# Tuning a nanobody against a DUF3224 domain-containing protein

The target is a DUF3224 domain-containing protein: MKSLLLFALFSATLFAQAPKGKTMHATGSFEVKLTPQQSTSETTPDPTRGRMSIDKHFHGALEGTSLGEMLSGGNPATGSAGYVAIERVTGTLDGKSGSFLLQHSATMHAGQFSLTITVIPGSGTGELVGLAGSMNIVIEGGKHSYTFEYTLP

The starting nanobody, numbered sequentially along its chain: QVQLQESGGGLVQPGGSLRLSCAASGGTPDGLLLSWVRQAPGEGREWVSSISLLIDVTFYADSVKGRFTIARDNVKNTLYLLMDSLKSDDTAVYYCAKEVRTRSGRNVQHWGQGTQVTVSS

In silico complex, binder last:
Amino acid sequence: MKSLLLFALFSATLFAQAPKGKTMHATGSFEVKLTPQQSTSETTPDPTRGRMSIDKHFHGALEGTSLGEMLSGGNPATGSAGYVAIERVTGTLDGKSGSFLLQHSATMHAGQFSLTITVIPGSGTGELVGLAGSMNIVIEGGKHSYTFEYTLP
Amino acid sequence: QVQLQESGGGLVQPGGSLRLSCAASGGTPDGLLLSWVRQAPGEGREWVSSISLLIDVTFYADSVKGRFTIARDNVKNTLYLLMDSLKSDDTAVYYCAKEVRTRSGRNVQHWGQGTQVTVSS
Repeated sequence: MKSLLLFALFSATLFAQAPKGKTMHATGSFEVKLTPQQSTSETTPDPTRGRMSIDKHFHGALEGTSLGEMLSGGNPATGSAGYVAIERVTGTLDGKSGSFLLQHSATMHAGQFSLTITVIPGSGTGELVGLAGSMNIVIEGGKHSYTFEYTLP
Repeated sequence: QVQLQESGGGLVQPGGSLRLSCAASGGTPDGLLLSWVRQAPGEGREWVSSISLLIDVTFYADSVKGRFTIARDNVKNTLYLLMDSLKSDDTAVYYCAKEVRTRSGRNVQHWGQGTQVTVSS
């Protein structure tokens, strides 16, 4: 009984002391190609849902490529839509090599928009192990730009 | 300050056509979601059409589907609404709106001042 209680206290302390890195800011541009894909196992496609592949090329503080998939759905009659996506980025981030996963969630309704893009915890590889962060996207003059706030241990 | 200005409204007979334009001043970001909204006299605002620049998809209210077309000129950063087969029920002030994502990750909505469309015989 006493050993289990002491182990629980040590375990709680270890979780509370997770490594904390300095917040870094990475900026740059990207090109994106979205290619429609065949829907899931349905014999008749549901036109209110879609699937696309993602192919990106990143430039700037993040240099590399990503591959991924987007699932979308909506009600065009009410101006409503949403999408989710997962993509693996492979390349260098501020000179550190590896890969990581980004997860997107977005909604659009009646002229209003929300978007979150975050690193999936634990998805970093190579020099990017322990990467955490979020990405923002801006379009200016037809050009896609990102800002990426991240931490590394 | 960013300002949006609609143009191309006017008086037209039923079955006629108009093209509305929305131009931005002050070097505005393109926005992620671009919309047309209308307001008839004594009515609330009614969403008409949108284009998402993030996923490259267009949306139309049932009341205008098949008659109206939303389009954008990337070079001029101009939003259009092409309106065909106009009906008296389309009489309204038409506003453009842009949902802009700032570099800090905030959403900011910009509205135009409106242009009058009147469909009457």

All structures and changes in binding described here come from computation, not from measurement.

## The three CDR loops

How does P29I, in the binder's CDR1, rate as a modification to binding?

Beneficial, the prediction says. Proline only grazes target I139 and E140, and isoleucine makes no lasting contact, so any benefit is probably indirect. Removing the proline ring may let the loop settle differently: binder T28 now rests on target G141 and hydrogen-bonds to its backbone, although binder D30 loses a backbone hydrogen bond to target I139. This mutant becomes the parent, the design on which further mutations are made.

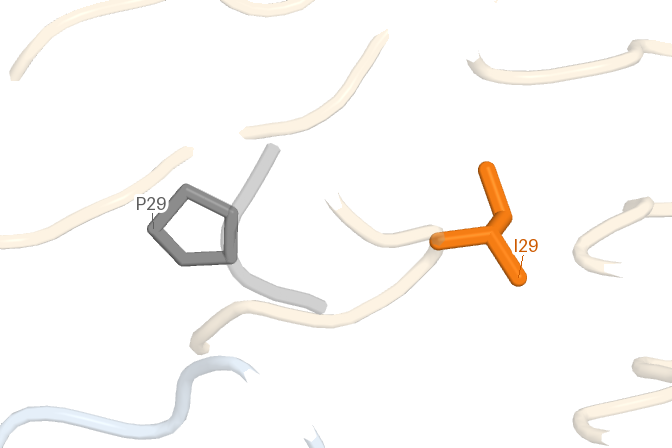
P29I, with the old binder laid onto the new pose, the old side chain gray and the new one orange; target residues, blue elsewhere, are too distant to be drawn. The close-ups each come from a single predicted structure, whose polar contacts are dashed; the discussion ignores those that don't recur across predictions.

S52G/L53T in CDR2: keep or toss, binding-wise?

Toss; predicted binding worsens sharply. In the parent, S52 brushes target F113 and L53 lies against target I139. The mutant cannot be placed reliably on the target, so there are no new contacts to explain the loss, and neither mutation can be singled out.

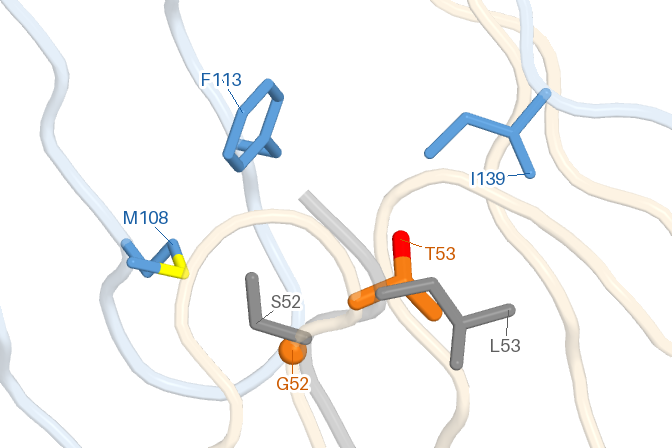
S52G/L53T, shown with target M108, F113 and I139.

Does the CDR3 mutant E99Q/R103Y show enhanced affinity over the parent?

Yes, predicted affinity is enhanced. Q99 stays against target F113, but its hydrogen bond moves from the backbone of F113 to that of G111. Y103 gives up arginine's backbone hydrogen bond to target N136, keeps the one to T147, and lies across V138, S145 and T147. A flat ring plausibly suits this strand surface, though either mutation could supply the gain. Both are carried forward in the new parent.

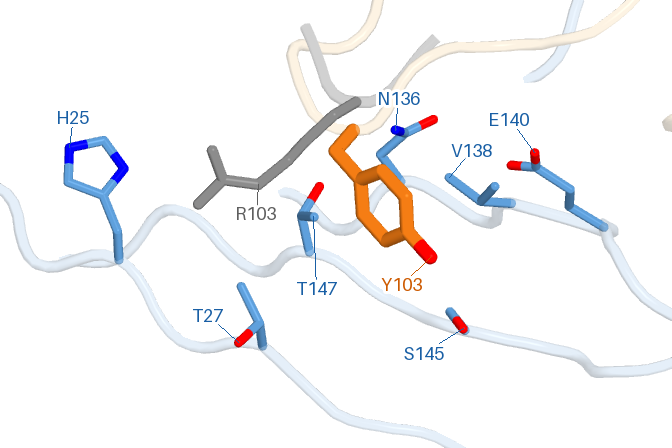
R103Y, with target residues including N136, V138, S145 and T147.

## Around target F113 and L115

How does L33A in CDR1 rate as a change to binding?

Harmful, by prediction. Leucine nestles against target G111, Q112 and F113, whereas alanine only skims M108, G111 and F113. Binder Q99 also loses its hydrogen bond to target G111. A methyl group seems too small to fill this space, and L33 stays.

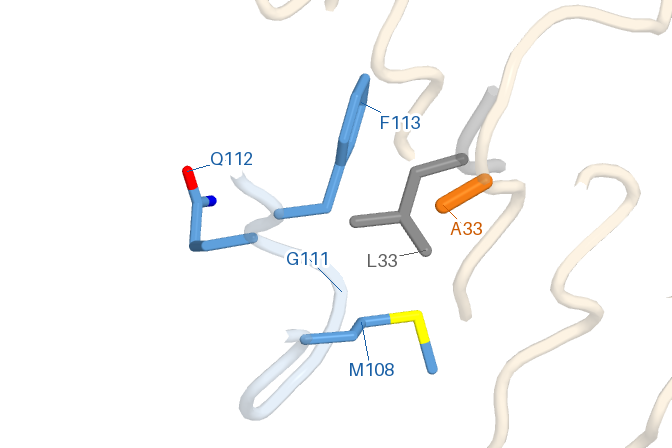
L33A beside target M108, G111, Q112 and F113.

R101L in CDR3: keep or toss?

Toss; computed binding is far weaker. Arginine hydrogen-bonds to the backbone of target L115 and leans on N136. Leucine touches L115, but its side chain cannot donate a hydrogen bond, and neighbouring binder T102 loses its backbone bond to target N136. The exposed polar groups of these strands appear to need a polar partner.

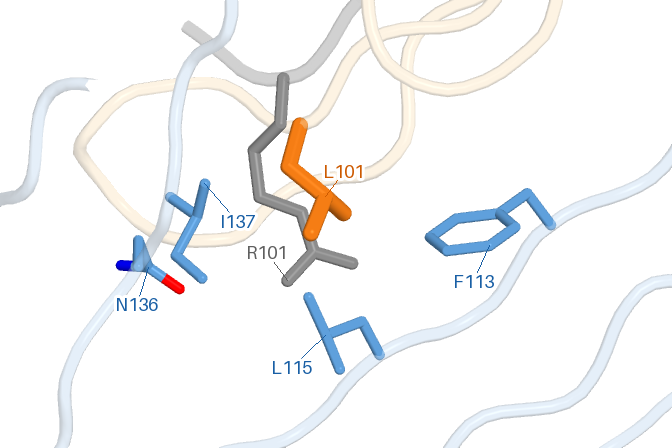
R101L with target F113, L115, N136 and I137.

Does T58I in CDR2 raise affinity above the parent's?

No, predicted affinity is comparable. Neither threonine nor isoleucine holds a steady contact with the target, so the added hydrophobic surface presumably has nothing to cover. The parent keeps T58.

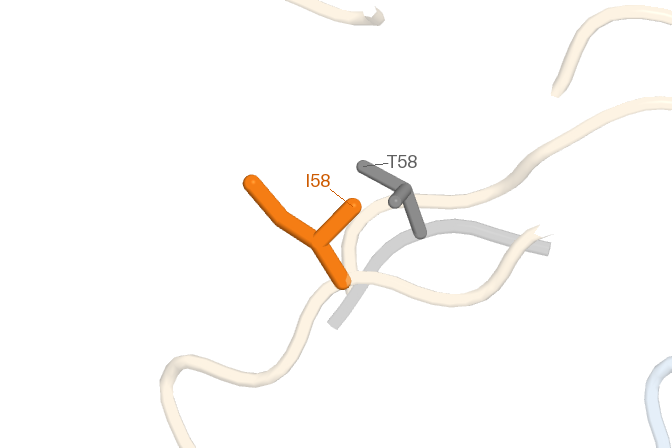
T58I, with no target residue near enough to draw.

How should S52L in CDR2 be rated for binding?

Very harmful, according to the prediction. Serine only just reaches target M108. Leucine gains contact with target F113, but binder L54 comes away from target L115, and binder I55 from target Y83 and M108. The extra bulk probably displaces its neighbours, costing more than it adds.

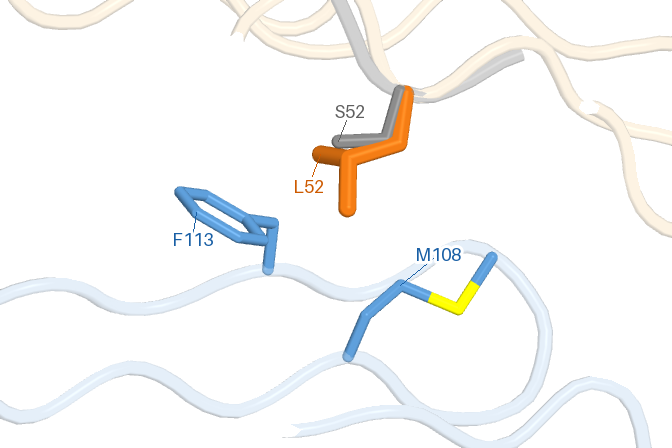
S52L next to target M108 and F113.

R101Q in CDR3: keep or toss, as far as binding goes?

Toss; binding is expected to worsen. Glutamine preserves the hydrogen bond to the backbone of target L115, which may be why it fares less badly than leucine. It lacks arginine's contact with target N136, however, and binder T102 again loses its bond there. Reach seems to matter along with polarity.

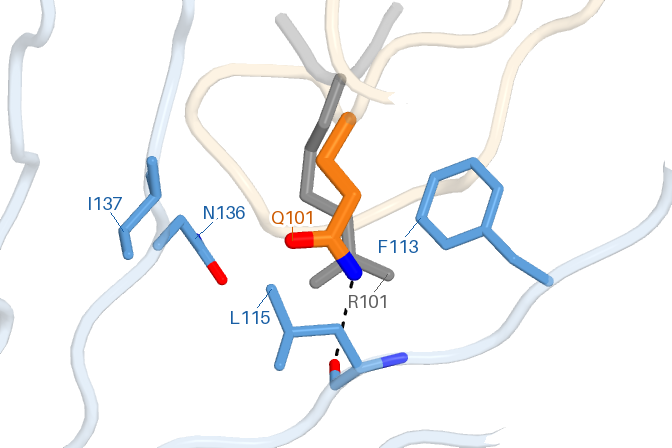
R101Q with target F113, L115, N136 and I137.

Does the CDR3 mutant Q99N bind more tightly than the parent?

No, about equally in the prediction. The shorter asparagine still rests on target F113 but drops the hydrogen bond to the G111 backbone, suggesting that this bond contributes little. Q99 is retained.

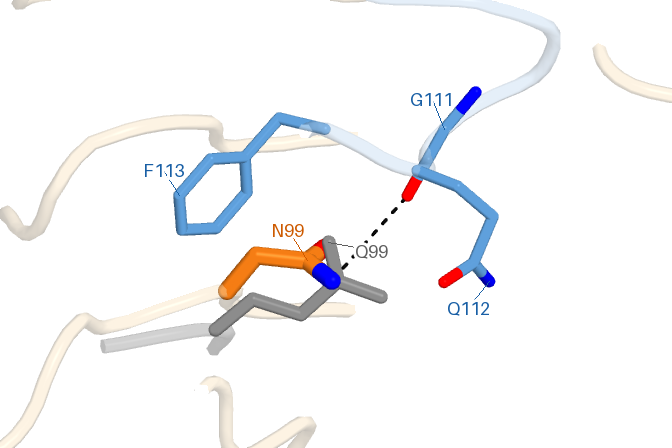
Q99N near target G111, Q112 and F113.

## The target's hydrophobic strand surface

How does L53I in CDR2 rate as a modification?

Harmful to predicted binding. Isoleucine sits against target I139, which leucine only brushes, and binder L54 gains target F113, while binder L33 loses target Q112. These contacts do not readily explain the decline.

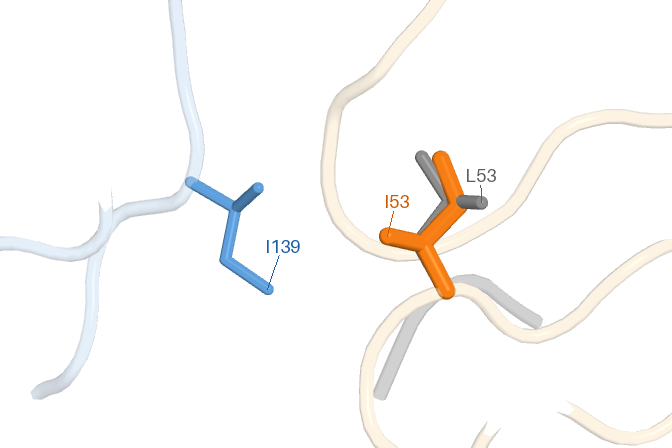
L53I beside target I139.

L54I/F59S in CDR2: keep or toss?

Toss; modelled binding falls steeply. I54 keeps target Y83 but exchanges L115 for F113 and I137. Binder F59 covers target G79, S80, A81 and M108, whereas serine scarcely reaches G79 and M108. Losing the ring is a plausible cause, but the paired mutations cannot be separated here.

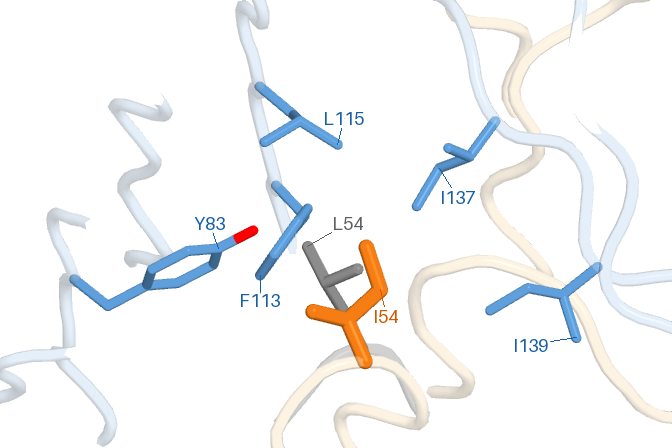
L54I among target Y83, F113, L115, I137 and I139.

Does N107W in CDR3 enhance affinity over the parent?

No, predicted affinity is diminished. Tryptophan keeps asparagine's contact with target F113 and adds S114. Binder Q99 loses its hydrogen bond to target G111, but Q99N sheds that bond without evident cost, so the contacts leave this result unexplained.

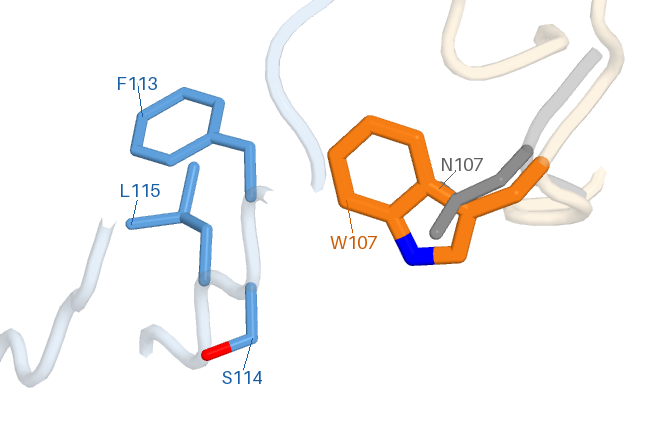
N107W with target F113, S114 and L115.

What rating does F59H in CDR2 earn for binding?

Harmful, as computed. Histidine makes only glancing contact with target A81 and M108, where phenylalanine lies across G79, S80, A81 and M108. Binder I55 also loses target M108. This largely nonpolar patch seems to prefer a hydrophobic ring to a smaller, polar one, consistent with the mutant carrying F59S.

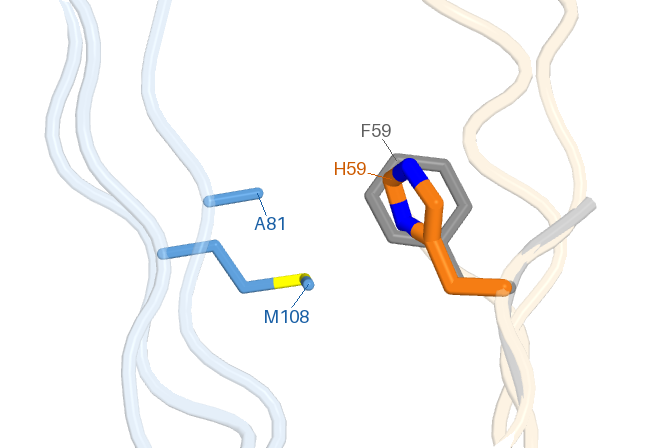
F59H with target A81 and M108, the old binder laid onto the new pose.

I55Y/R101W, spanning CDR2 and CDR3: keep or toss?

Toss; predicted binding is much worse. Y55 keeps target M70 and Y83, trades M108 for V32 and L34, and hydrogen-bonds to Y83. W101 loses arginine's bond to the target L115 backbone and merely skims L115 and N136 through V138. Binder L54 also leaves target Y83 and L115. The earlier losses at binder position 101 make R101W a suspect, without clearing I55Y.

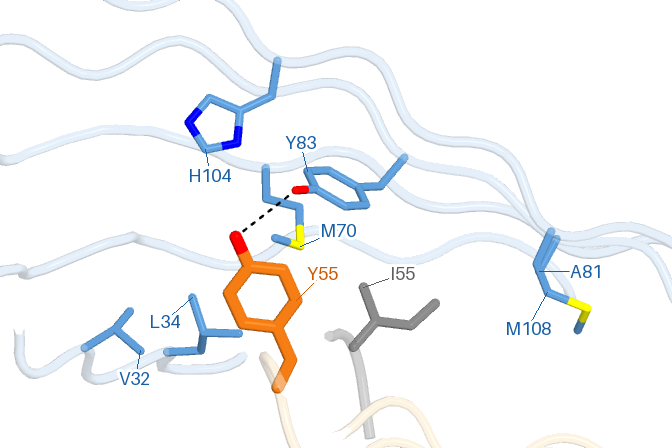
I55Y, with target residues including V32, L34, M70, Y83 and M108.

Does the CDR2 mutant S52M show higher affinity than the parent?

No, lower by prediction. Methionine reaches target Y83, M108 and F113, well beyond serine's light touch on M108. Yet binder I55 loses target M108, as it does with S52L, and binder L33 loses target Q112. Crowding is again plausible, perhaps softened by methionine's flexibility.

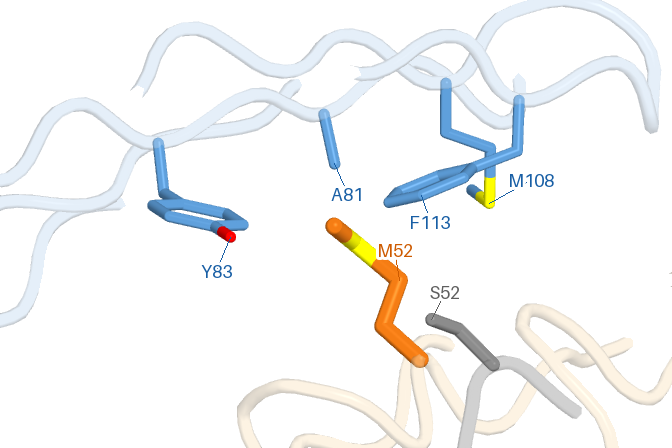
S52M among target A81, Y83, M108 and F113.

## Between target F113 and I139

How does S52N/Q99N, in CDR2 and CDR3, rate for binding?

Very harmful in the prediction. N52 grazes target F113 as well as the M108 that serine brushes. N99 loses glutamine's hydrogen bond to target G111 and loosens against F113, while binder I55 again loses target M108. Since Q99N alone is about neutral, suspicion falls on S52N or on the combination.

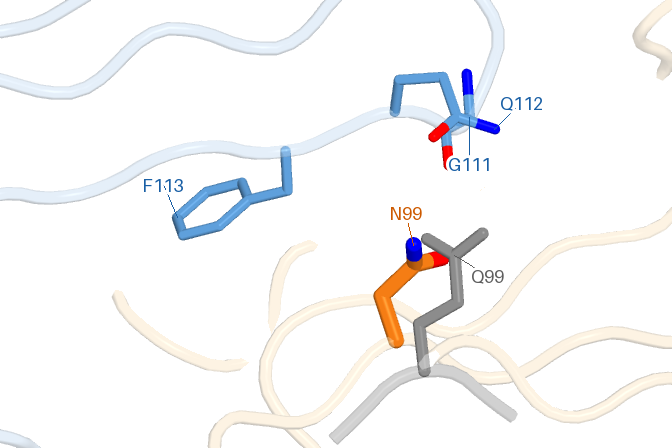
Q99N in the double mutant, with target G111, Q112 and F113.

L32W in CDR1: keep or toss, binding-wise?

Keep; predicted binding improves. Leucine contacts target F113 and I139. Tryptophan holds both, extends to S114 and L115, and hydrogen-bonds to the backbone of I137. Its broad ring apparently bridges these strands while its NH satisfies a backbone carbonyl. Nearby, binder S52 settles against target F113, and binder L54 shifts from target Y83 toward F113 and I139. This mutant becomes the parent.

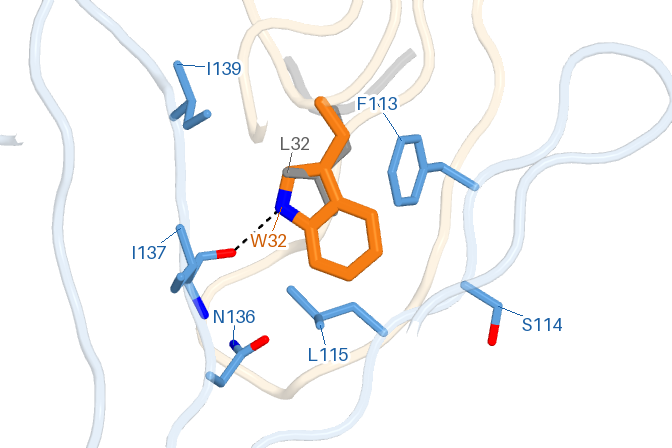
L32W with target F113, S114, L115, N136, I137 and I139.

Does S52N alone, in CDR2, enhance affinity over this parent?

No, predicted affinity is greatly diminished. Asparagine lies against target F113 just as serine does, but binder G31 loses its backbone-to-backbone hydrogen bond with target I139. Even a modestly larger side chain may disturb how the adjacent loops sit, so S52 stays.

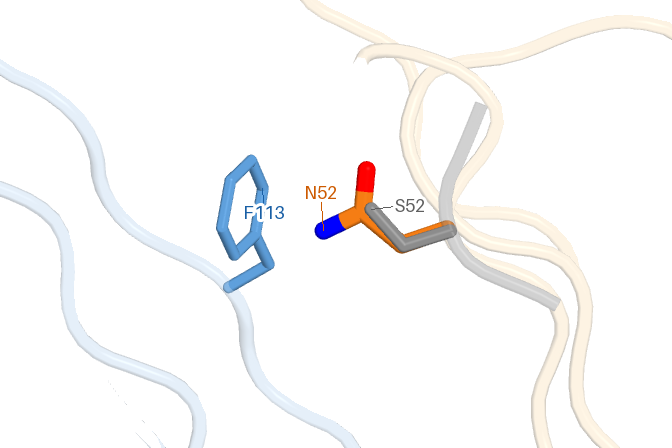
S52N beside target F113.

## The interface as a whole

The best design overall carries P29I/L32W/E99Q/R103Y. It is predicted to bind far better than the starting nanobody, with moderate confidence in the modelled interface.

Its sequence: QVQLQESGGGLVQPGGSLRLSCAASGGTIDGWLLSWVRQAPGEGREWVSSISLLIDVTFYADSVKGRFTIARDNVKNTLYLLMDSLKSDDTAVYYCAKQVRTYSGRNVQHWGQGTQVTVSS

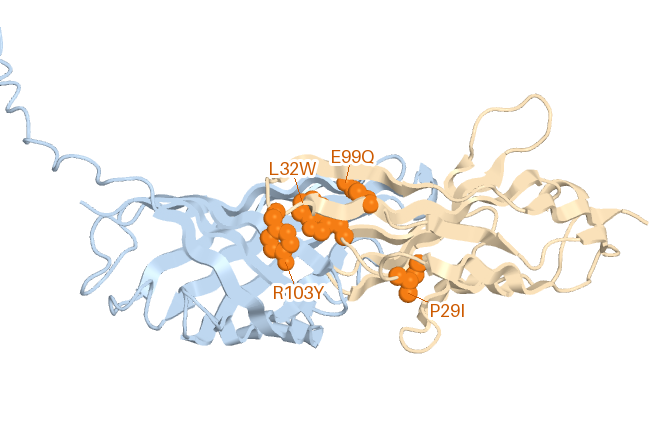
The whole final complex, with the target pale blue, the binder pale orange and the side chains of P29I/L32W/E99Q/R103Y as orange spheres.

The predictions favor a binder that covers the target's hydrophobic strands and hydrogen-bonds to their exposed backbone. In CDR1, that means tryptophan at 32 spanning target F113, L115 and I139, leucine rather than alanine at 33, and isoleucine rather than proline at 29, probably for loop shape. In CDR2, they favor a small serine at 52, leucine at 53 and a hydrophobic ring at 59 over target A81 and M108. Binder L54 and I55 supply further nonpolar contact, though neither is mutated alone.

In CDR3, they favor a long hydrogen-bond donor, arginine, at 101 near target N136. Q99 against target F113 and Y103 over target V138, S145 and T147 are supported as a pair, with asparagine tolerated at 99.

They argue against enlarging binder S52, shrinking L33, making F59 polar, replacing R101 or putting tryptophan at 107. Added bulk can gain contacts and still weaken predicted binding, so each new contact should be weighed against what its neighbours lose.